Client: What chemical problem does this site on the Asticcacaulis tail protein pose for a nanobody?

Consultant: It mixes arginines and glutamates with a loop bearing proline and valines. A binder has to cover nonpolar surface while accommodating both charges and the polar backbone nearby. All structures and binding outcomes here are computed estimates, and none has been measured.

Client: The target sequence is: METQTVTLSAPIKRGDNEITELTLRKPKGGELRGLSMAQIQMGDVNTHITLIPRIASPVVTEQDMAAMESDDLADVIDTAVGFFMTKAARGLLRNPSTN

My starting nanobody is: QVQLQESGGGLVQAGGSLRLSCAASGNLFDINFMGWYRQAPGKERELVAGIDRGGYTIYADSVKGRFTISRDNAKNTVYLQMNSLKPEDTAVYYCAVSRAANAEDPDLVDYWGQGTQVTVSS

Modelled complex:
């Protein structure tokens, strides 16, 4: 499963614990239901507040996303958008057989 | 291909406690979220509490401080400890699992249990 990790400058509080990192996984069609691919790819904030909770570990809510500092939110959104690079665009950078 | 078996519902007086259990079996490899949902008559099904693969939890505002979700990974069993029960907690409670990391939207649920009735009398 393809994943990417984002370090948060302002941790999300969870009881006595803090979430300092979010690991996002590449969404499947089920996680995209009800969302616009165009809005995801352009980094639409409202769309990503809905999407990111569907794919992030540890679990976060839309309220957690809505309270996130703008720099952390930008990092998380940029990471999620990266999963939507087309196969043609990825083909130039992919090297599955050399190592 | 996931089966969920709920237990622990019943009738309890206001202020009382119940503990719900949900034993999961089958192929859980892709399951990232287990949760308890409830549906009162005439209402939509809503998430009460959820727990992810790493043990992190979320709660509906209406149950924070009163309910606790937990998991026994060896038994693939999720529990909901319900304390300080109120008549408005009366509902059918469903166990559910999802491949989504957060299935607060019930449309993201992949497998539902059969439900167990909880009735809180005054």
């Amino acid at each position: 499963m393809e994943t990417q990790t984002v370090t948060l400058s302002a941790p999300i509080k969870r009881g006595d614990n803090e979430i300092t990192e979010l690991t996002l996984r590449k969404p499947k069609g089920g996680e995209l239901r009800g969302l616009s691919m165009a809005q995801i790819q352009m980094g639409d904030v409202n769309t990503h507040i809905t999407l990111i909770p569907r794919i992030a570990s540890p679990v976060v809510t839309e309220q957690d996303m809505a309270a996130m500092e703008s720099d952390d939110l930008a990092d998380v959104i940029d990471t999620a958008v990266g999963f939507f690079m087309t196969k043609a665009a990825r083909g130039l950078l992919r090297n599955p057989s050399t190592n | 291909q996931v089966q969920l078996q709920e237990s622990g519902g019943g009738l309890v007086q206001a202020g009382g406690s119940l503990r719900l259990s949900c034993a999961a079996s089958g192929n859980l490899f892709d399951i990232n979220f287990m949760g308890w949902y409830r549906q009162a008559p005439g209402k939509e099904r809503e998430l009460v509490a959820g727990i992810d693969r790493g043990g992190y939890t979320i709660y509906a505002d209406s149950v924070k401080g009163r309910f606790t979700i937990s998991r026994d990974n060896a038994k693939n069993t999720v529990y909901l400890q319900m304390n300080s029960l109120k008549p408005e907690d009366t509902a059918v409670y469903y166990c559910a699992v999802s491949r989504a990391a957060n299935a607060e939207d019930p449309d993201l649920v992949d497998y539902w249990g059969q439900g167990t009735q909880v009735t809180v009398s005054s």

Numbering runs sequentially along each chain, with no antibody scheme. Where does the binder sit?

Consultant: In the model, its CDR1 and CDR2 loops gather around target P58 and V59, while CDR3 hydrogen-bonds to the backbone at target P53 and R54.

Client: Is the A101S, N102G, L108M mutant worth synthesizing if I want tighter binding?

Consultant: No, it is predicted to bind far worse than the start. These CDR3 residues originally hold the target's P53 to I55 stretch, with N102 also reaching target V59 and V60. The mutant has no reliable modelled placement, and no single mutation can be blamed.

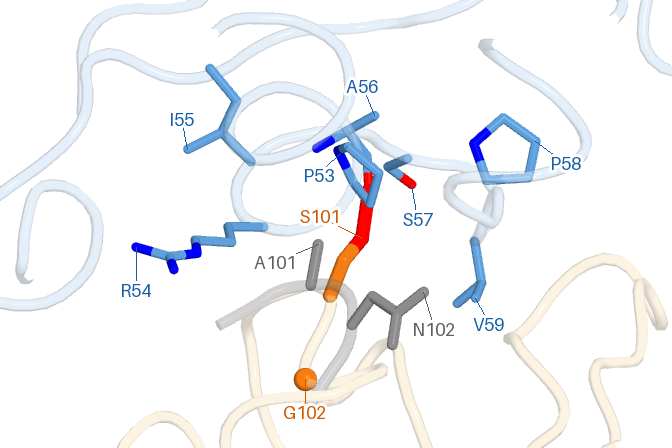
A101S and N102G beside target P53 to V59, with old side chains gray, new ones orange and target residues blue. These views use one predicted model apiece and draw its polar contacts as dashes; a bond that most other predictions lack is treated as absent in the text.

Client: Is the combination Y56W, R99Q, L108M deleterious to binding?

Consultant: No, it is predicted to be highly advantageous and becomes the best design so far. In CDR2, Y56 touched only target P58, whereas tryptophan's larger ring also covers R14, N17 and I19. In CDR3, M108 adds target R33 to its R54 contact, while Q99 loses a backbone hydrogen bond to target R25. Binder E104 and D107 gain hydrogen bonds to target E62 and R33, respectively. Broader packing and less positive charge near arginines may both help, but the credit is shared.

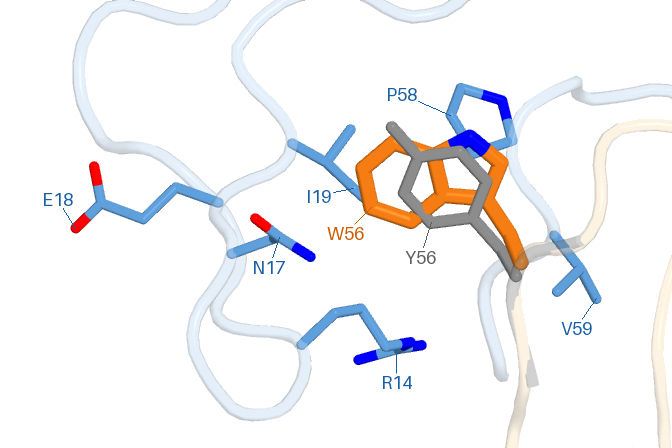
Y56W among target R14, N17, I19 and P58.

Client: Following E104D, how does the binder compare with the best design so far?

Consultant: It is predicted to bind far worse. This CDR3 glutamate lies against target T61 and hydrogen-bonds to the E62 backbone. Aspartate keeps the charge but may be too short to reach, though no dependable complex emerges to confirm that.

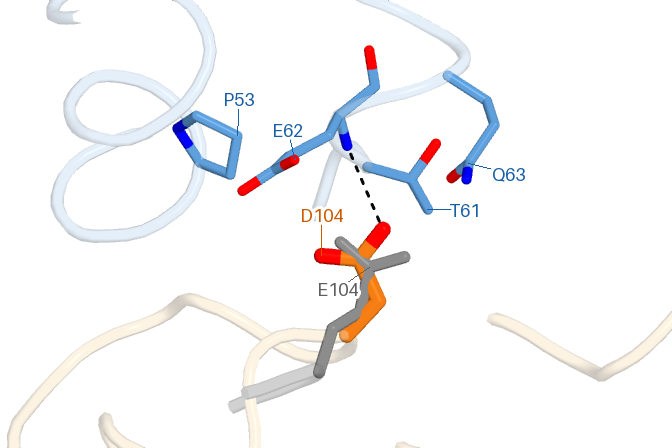
E104D near target T61, E62 and Q63.

Client: Which direction does binding move with E104N?

Consultant: Sharply downward, by prediction. Asparagine only grazes target T61, E62 and Q63, without the hydrogen bond, and binder A101 stops packing against target R54. Both shorter side chains do badly, charged or neutral, which suggests that reach matters.

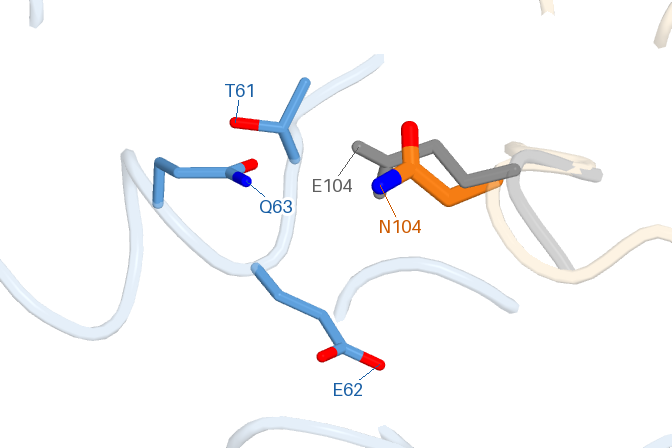
E104N beside target T61, E62 and Q63.

Client: If N102L were made, would binding suffer?

Consultant: Yes, it is expected to suffer badly. Leucine keeps the backbone hydrogen bond to target P53, but trades asparagine's packing on P53 and V59, and its bond to V60, for contact with T61. Binder E104 also ends up near the like charge of target E62. A bulky nonpolar group may fit poorly against this stretch of backbone.

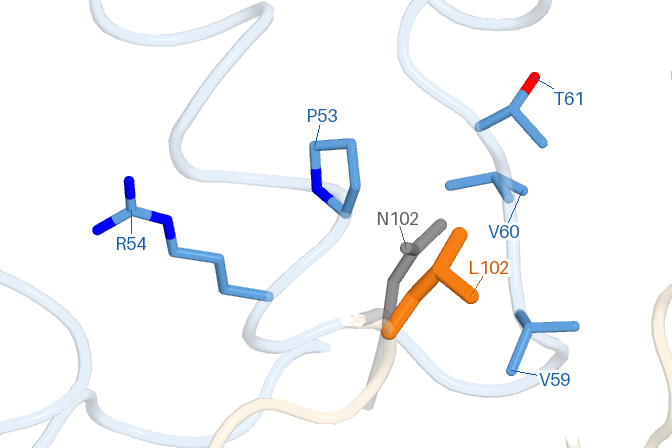
N102L near target P53, V59, V60 and T61.

Client: Is the Q99N, E104M, D107N mutant worth making?

Consultant: No, its predicted binding is far weaker, with no trustworthy docked arrangement. Q99 was hardly engaged, but E104 bonded to target E62, and D107 to target R33 through a backbone hydrogen bond. Removing two CDR3 acids near an arginine-rich surface could be costly, although the effects cannot be separated.

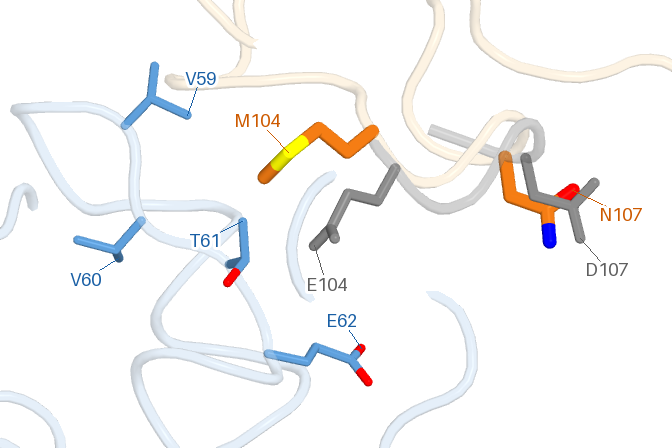
E104M and D107N with target V59 to E62.

Client: Is F33L deleterious?

Consultant: Yes, the prediction is weaker binding. The CDR1 phenylalanine rests on target V59, while the smaller leucine makes no lasting contact, so the ring probably supplies the needed reach. Binder A101 also loses its packing on target R54, and binder E104 sits close to target E62.

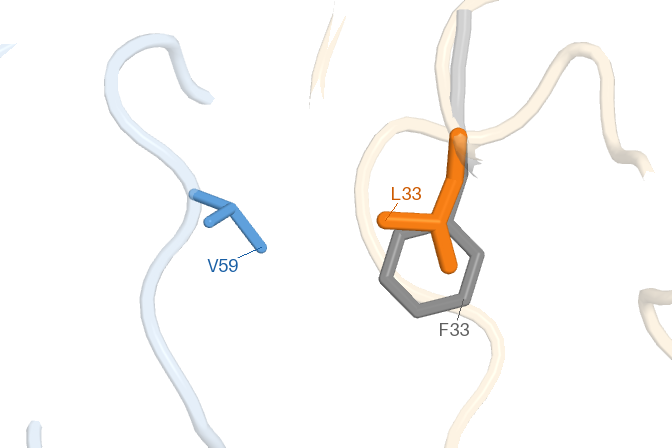
F33L beside target V59.

Client: How does D52F compare with the best design so far?

Consultant: Its computed binding is far worse, and its position on the target is uncertain. In CDR2, D52 both touches target V59 and hydrogen-bonds to its backbone. A phenyl ring cannot make that bond and may crowd the loop.

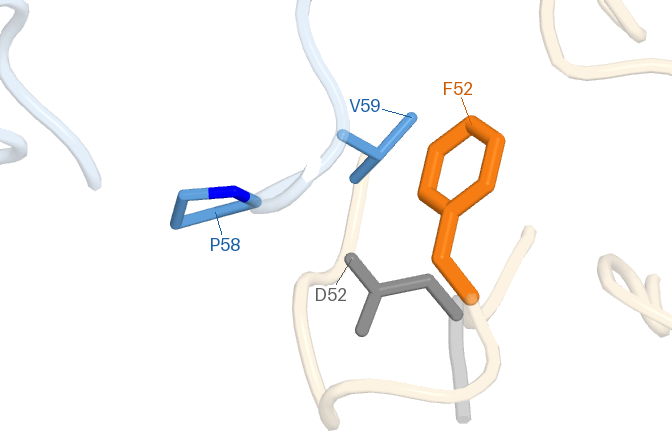
D52F near target P58 and V59, with the mutant laid onto the earlier design's pose.

Client: Which way does binding move with A100Y?

Consultant: Nowhere; the prediction stays about flat, so alanine remains. This CDR3 residue only brushes target R25, E31 and R54. Tyrosine settles against target G30 and E31, but the added contact brings no evident gain.

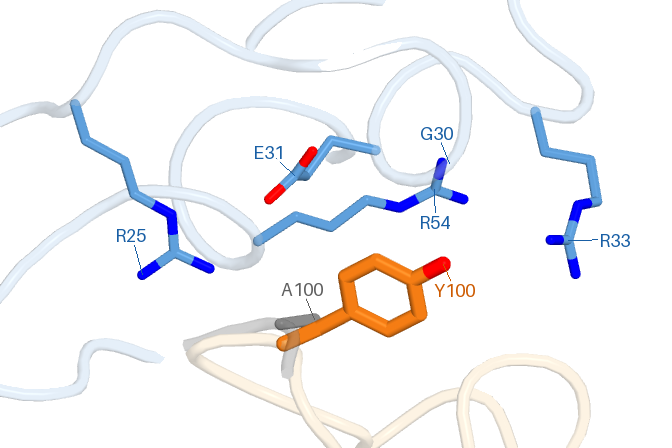
A100Y among target R25, G30, E31 and R54.

Client: Would binding suffer with T57K?

Consultant: No, it is predicted to hold roughly steady, and threonine stays. Both versions of this CDR2 residue hydrogen-bond to target R14 through the binder's backbone, which probably explains why the side chain matters little here.

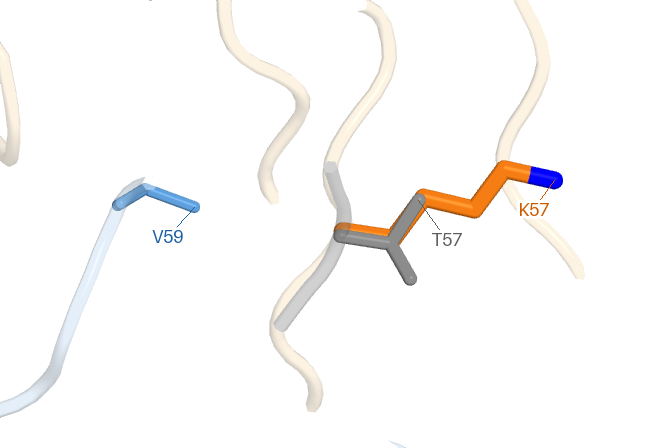
T57K shown with target V59.

Client: Is A100F worth synthesizing?

Consultant: No, it is expected to bind far worse. Like tyrosine, phenylalanine replaces alanine's faint contacts with packing on target G30 and E31, but here binder A101 loses its packing on target R54. Tyrosine's hydroxyl may suit these charged surroundings better, though the contacts do not fully explain the gap.

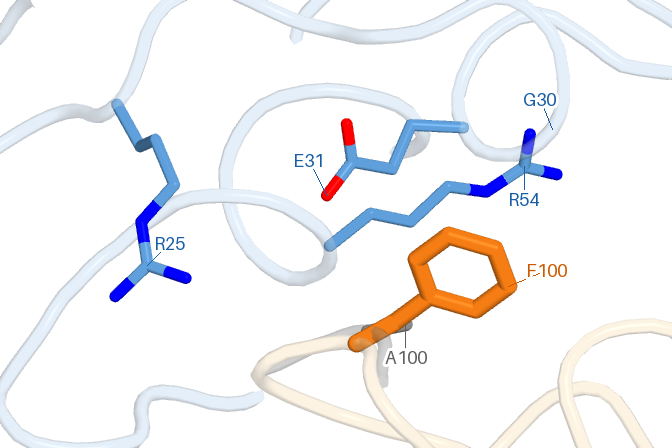
A100F among target R25, G30, E31 and R54.

Client: Is the combination I58P, A100V, D105W deleterious?

Consultant: Yes, severely so in the prediction, which finds no convincing bound arrangement. In CDR2, I58 lay against target V59 and T61, and proline could distort its backbone. In CDR3, tryptophan removes the salt bridge from D105 to target R54, and valine enlarges the lightly engaged A100. Any of these could contribute.

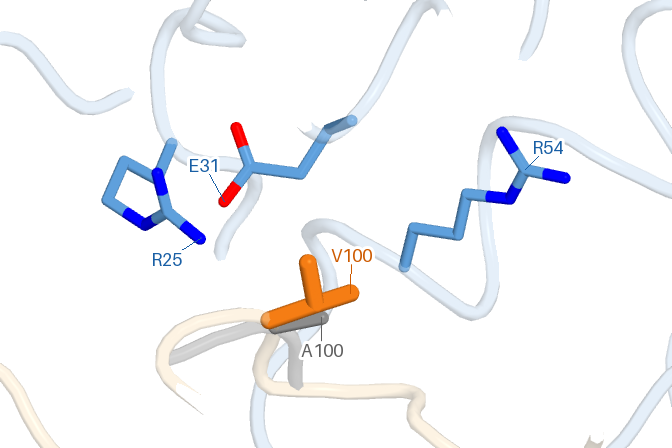
A100V near target R25, E31 and R54, with the mutant laid onto the earlier design's pose.

Client: Following I58L, E104Q and D105E, how does the binder compare?

Consultant: It is predicted to bind far worse than the best design so far, with no well-defined complex. Each mutation is conservative, but together they alter the residues meeting target V59, T61, E62 and R54. Exact shape and charge placement may matter, though no culprit is isolated.

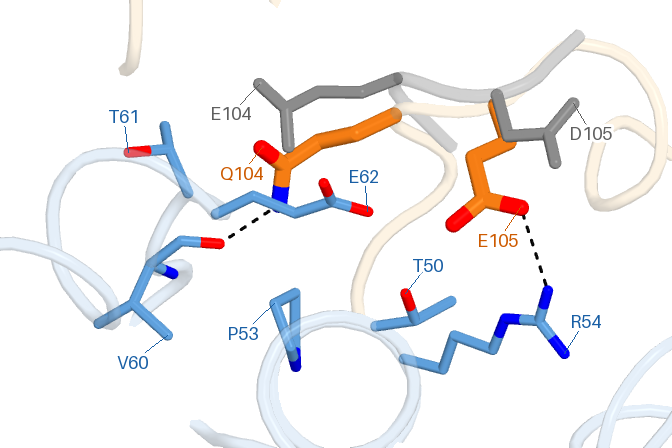
E104Q and D105E near target R54, T61 and E62.

Client: Which direction does binding move with D52L, T57I and A100Y?

Consultant: Steeply downward in the model, and the binder docks differently. Binder L52 now meets target M85, I57 skims target L92 and L93, and Y100 lies on target A38 and M42. The hydrogen bonds to target V59 and R14 are gone. Since A100Y alone was neutral, suspicion falls on the CDR2 pair or the combination.

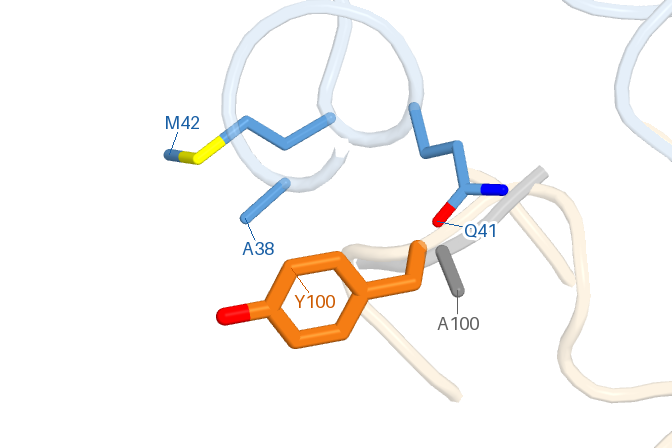
A100Y near target A38, Q41 and M42, with the old binder laid onto the new pose.

Client: If A101S were made alone, would binding suffer?

Consultant: No, predicted binding improves, and this becomes the best design so far. Serine keeps alanine's backbone bond to target R54 and its packing on R54 and I55. It adds hydrogen bonds to the backbone of target R54 and A56, so a small hydroxyl seems to satisfy polar groups without crowding them.

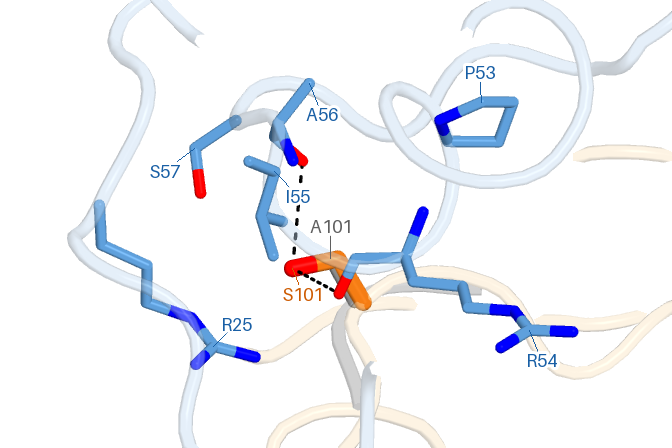
A101S beside target R54, I55 and A56.

Client: Is it worth synthesizing a mutant that adds F29G, G54Q and N102G?

Consultant: Yes, likely worth it: predicted binding improves, and all three are carried forward. Position 29 in CDR1 has no consistent target contact either way. In CDR2, Q54 makes a hydrogen bond to target S57 that glycine lacked. G102 keeps only the backbone bond to target P53. Binder S101 loses its R54 packing and A56 bond on the target, and binder E104 lies near target E62. The new glutamine bond may offset these costs, but it is not tested alone.

Notably, this design contains all three mutations of the first mutant, so their effect appears to depend on the surrounding sequence.

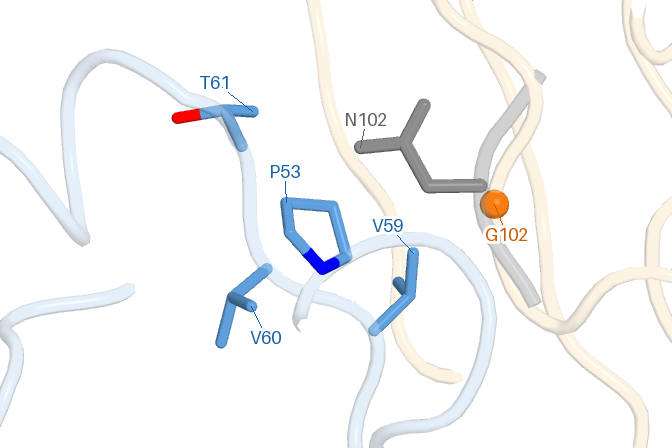
N102G near target P53, V59, V60 and T61.

Client: Is A100F deleterious in this background?

Consultant: Yes, it is predicted to be strongly deleterious. Here A100 nestles against target R54, whereas phenylalanine contacts E31. Binder S101 regains its bond to target A56 but loses packing on I55, and binder Q99 and D107 lose backbone hydrogen bonds to target R25 and R33. The ring probably displaces its CDR3 neighbors.

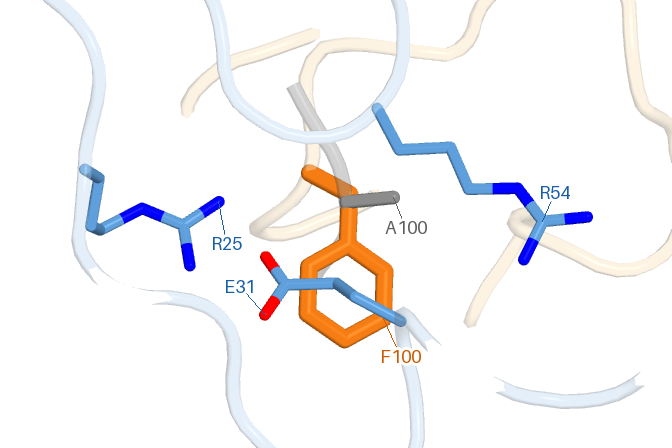
A100F among target R25, E31 and R54.

Client: Which design comes out best overall?

Consultant: The one carrying F29G, G54Q, Y56W, R99Q, A101S, N102G and L108M. It has a confidently modelled interface and is predicted to bind far better than the start.

Its sequence is: QVQLQESGGGLVQAGGSLRLSCAASGNLGDINFMGWYRQAPGKERELVAGIDRQGWTIYADSVKGRFTISRDNAKNTVYLQMNSLKPEDTAVYYCAVSQASGAEDPDMVDYWGQGTQVTVSS

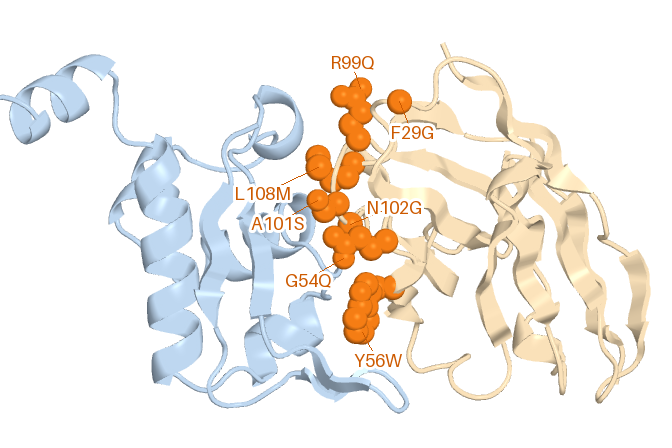
The whole final complex, with the target pale blue, the binder pale orange and side chains that differ from the start as orange spheres.

Client: So what does this target want from a binder?

Consultant: Around target P58 and V59, the predictions favor nonpolar cover with polar anchors. Binder F33 and I58 pack on V59 while D52 bonds to its backbone. The broad W56 ring spans target P58 and the neighboring strands, and Q54 reaches target S57, although both arrived with other mutations.

In CDR3, they favor small residues along target P53 to I55: alanine at 100, serine at 101 and glycine or asparagine at 102. Beyond these, they favor keeping the long E104 against target T61 and E62 despite the like charge, acids at 105 and 107, and M108 against target R33 and R54.

They argue against shortening E104, shrinking F33, making D52 hydrophobic, or placing leucine at 102 or phenylalanine at 100. Tyrosine at 100 and lysine at 57 are tolerated without predicted gain.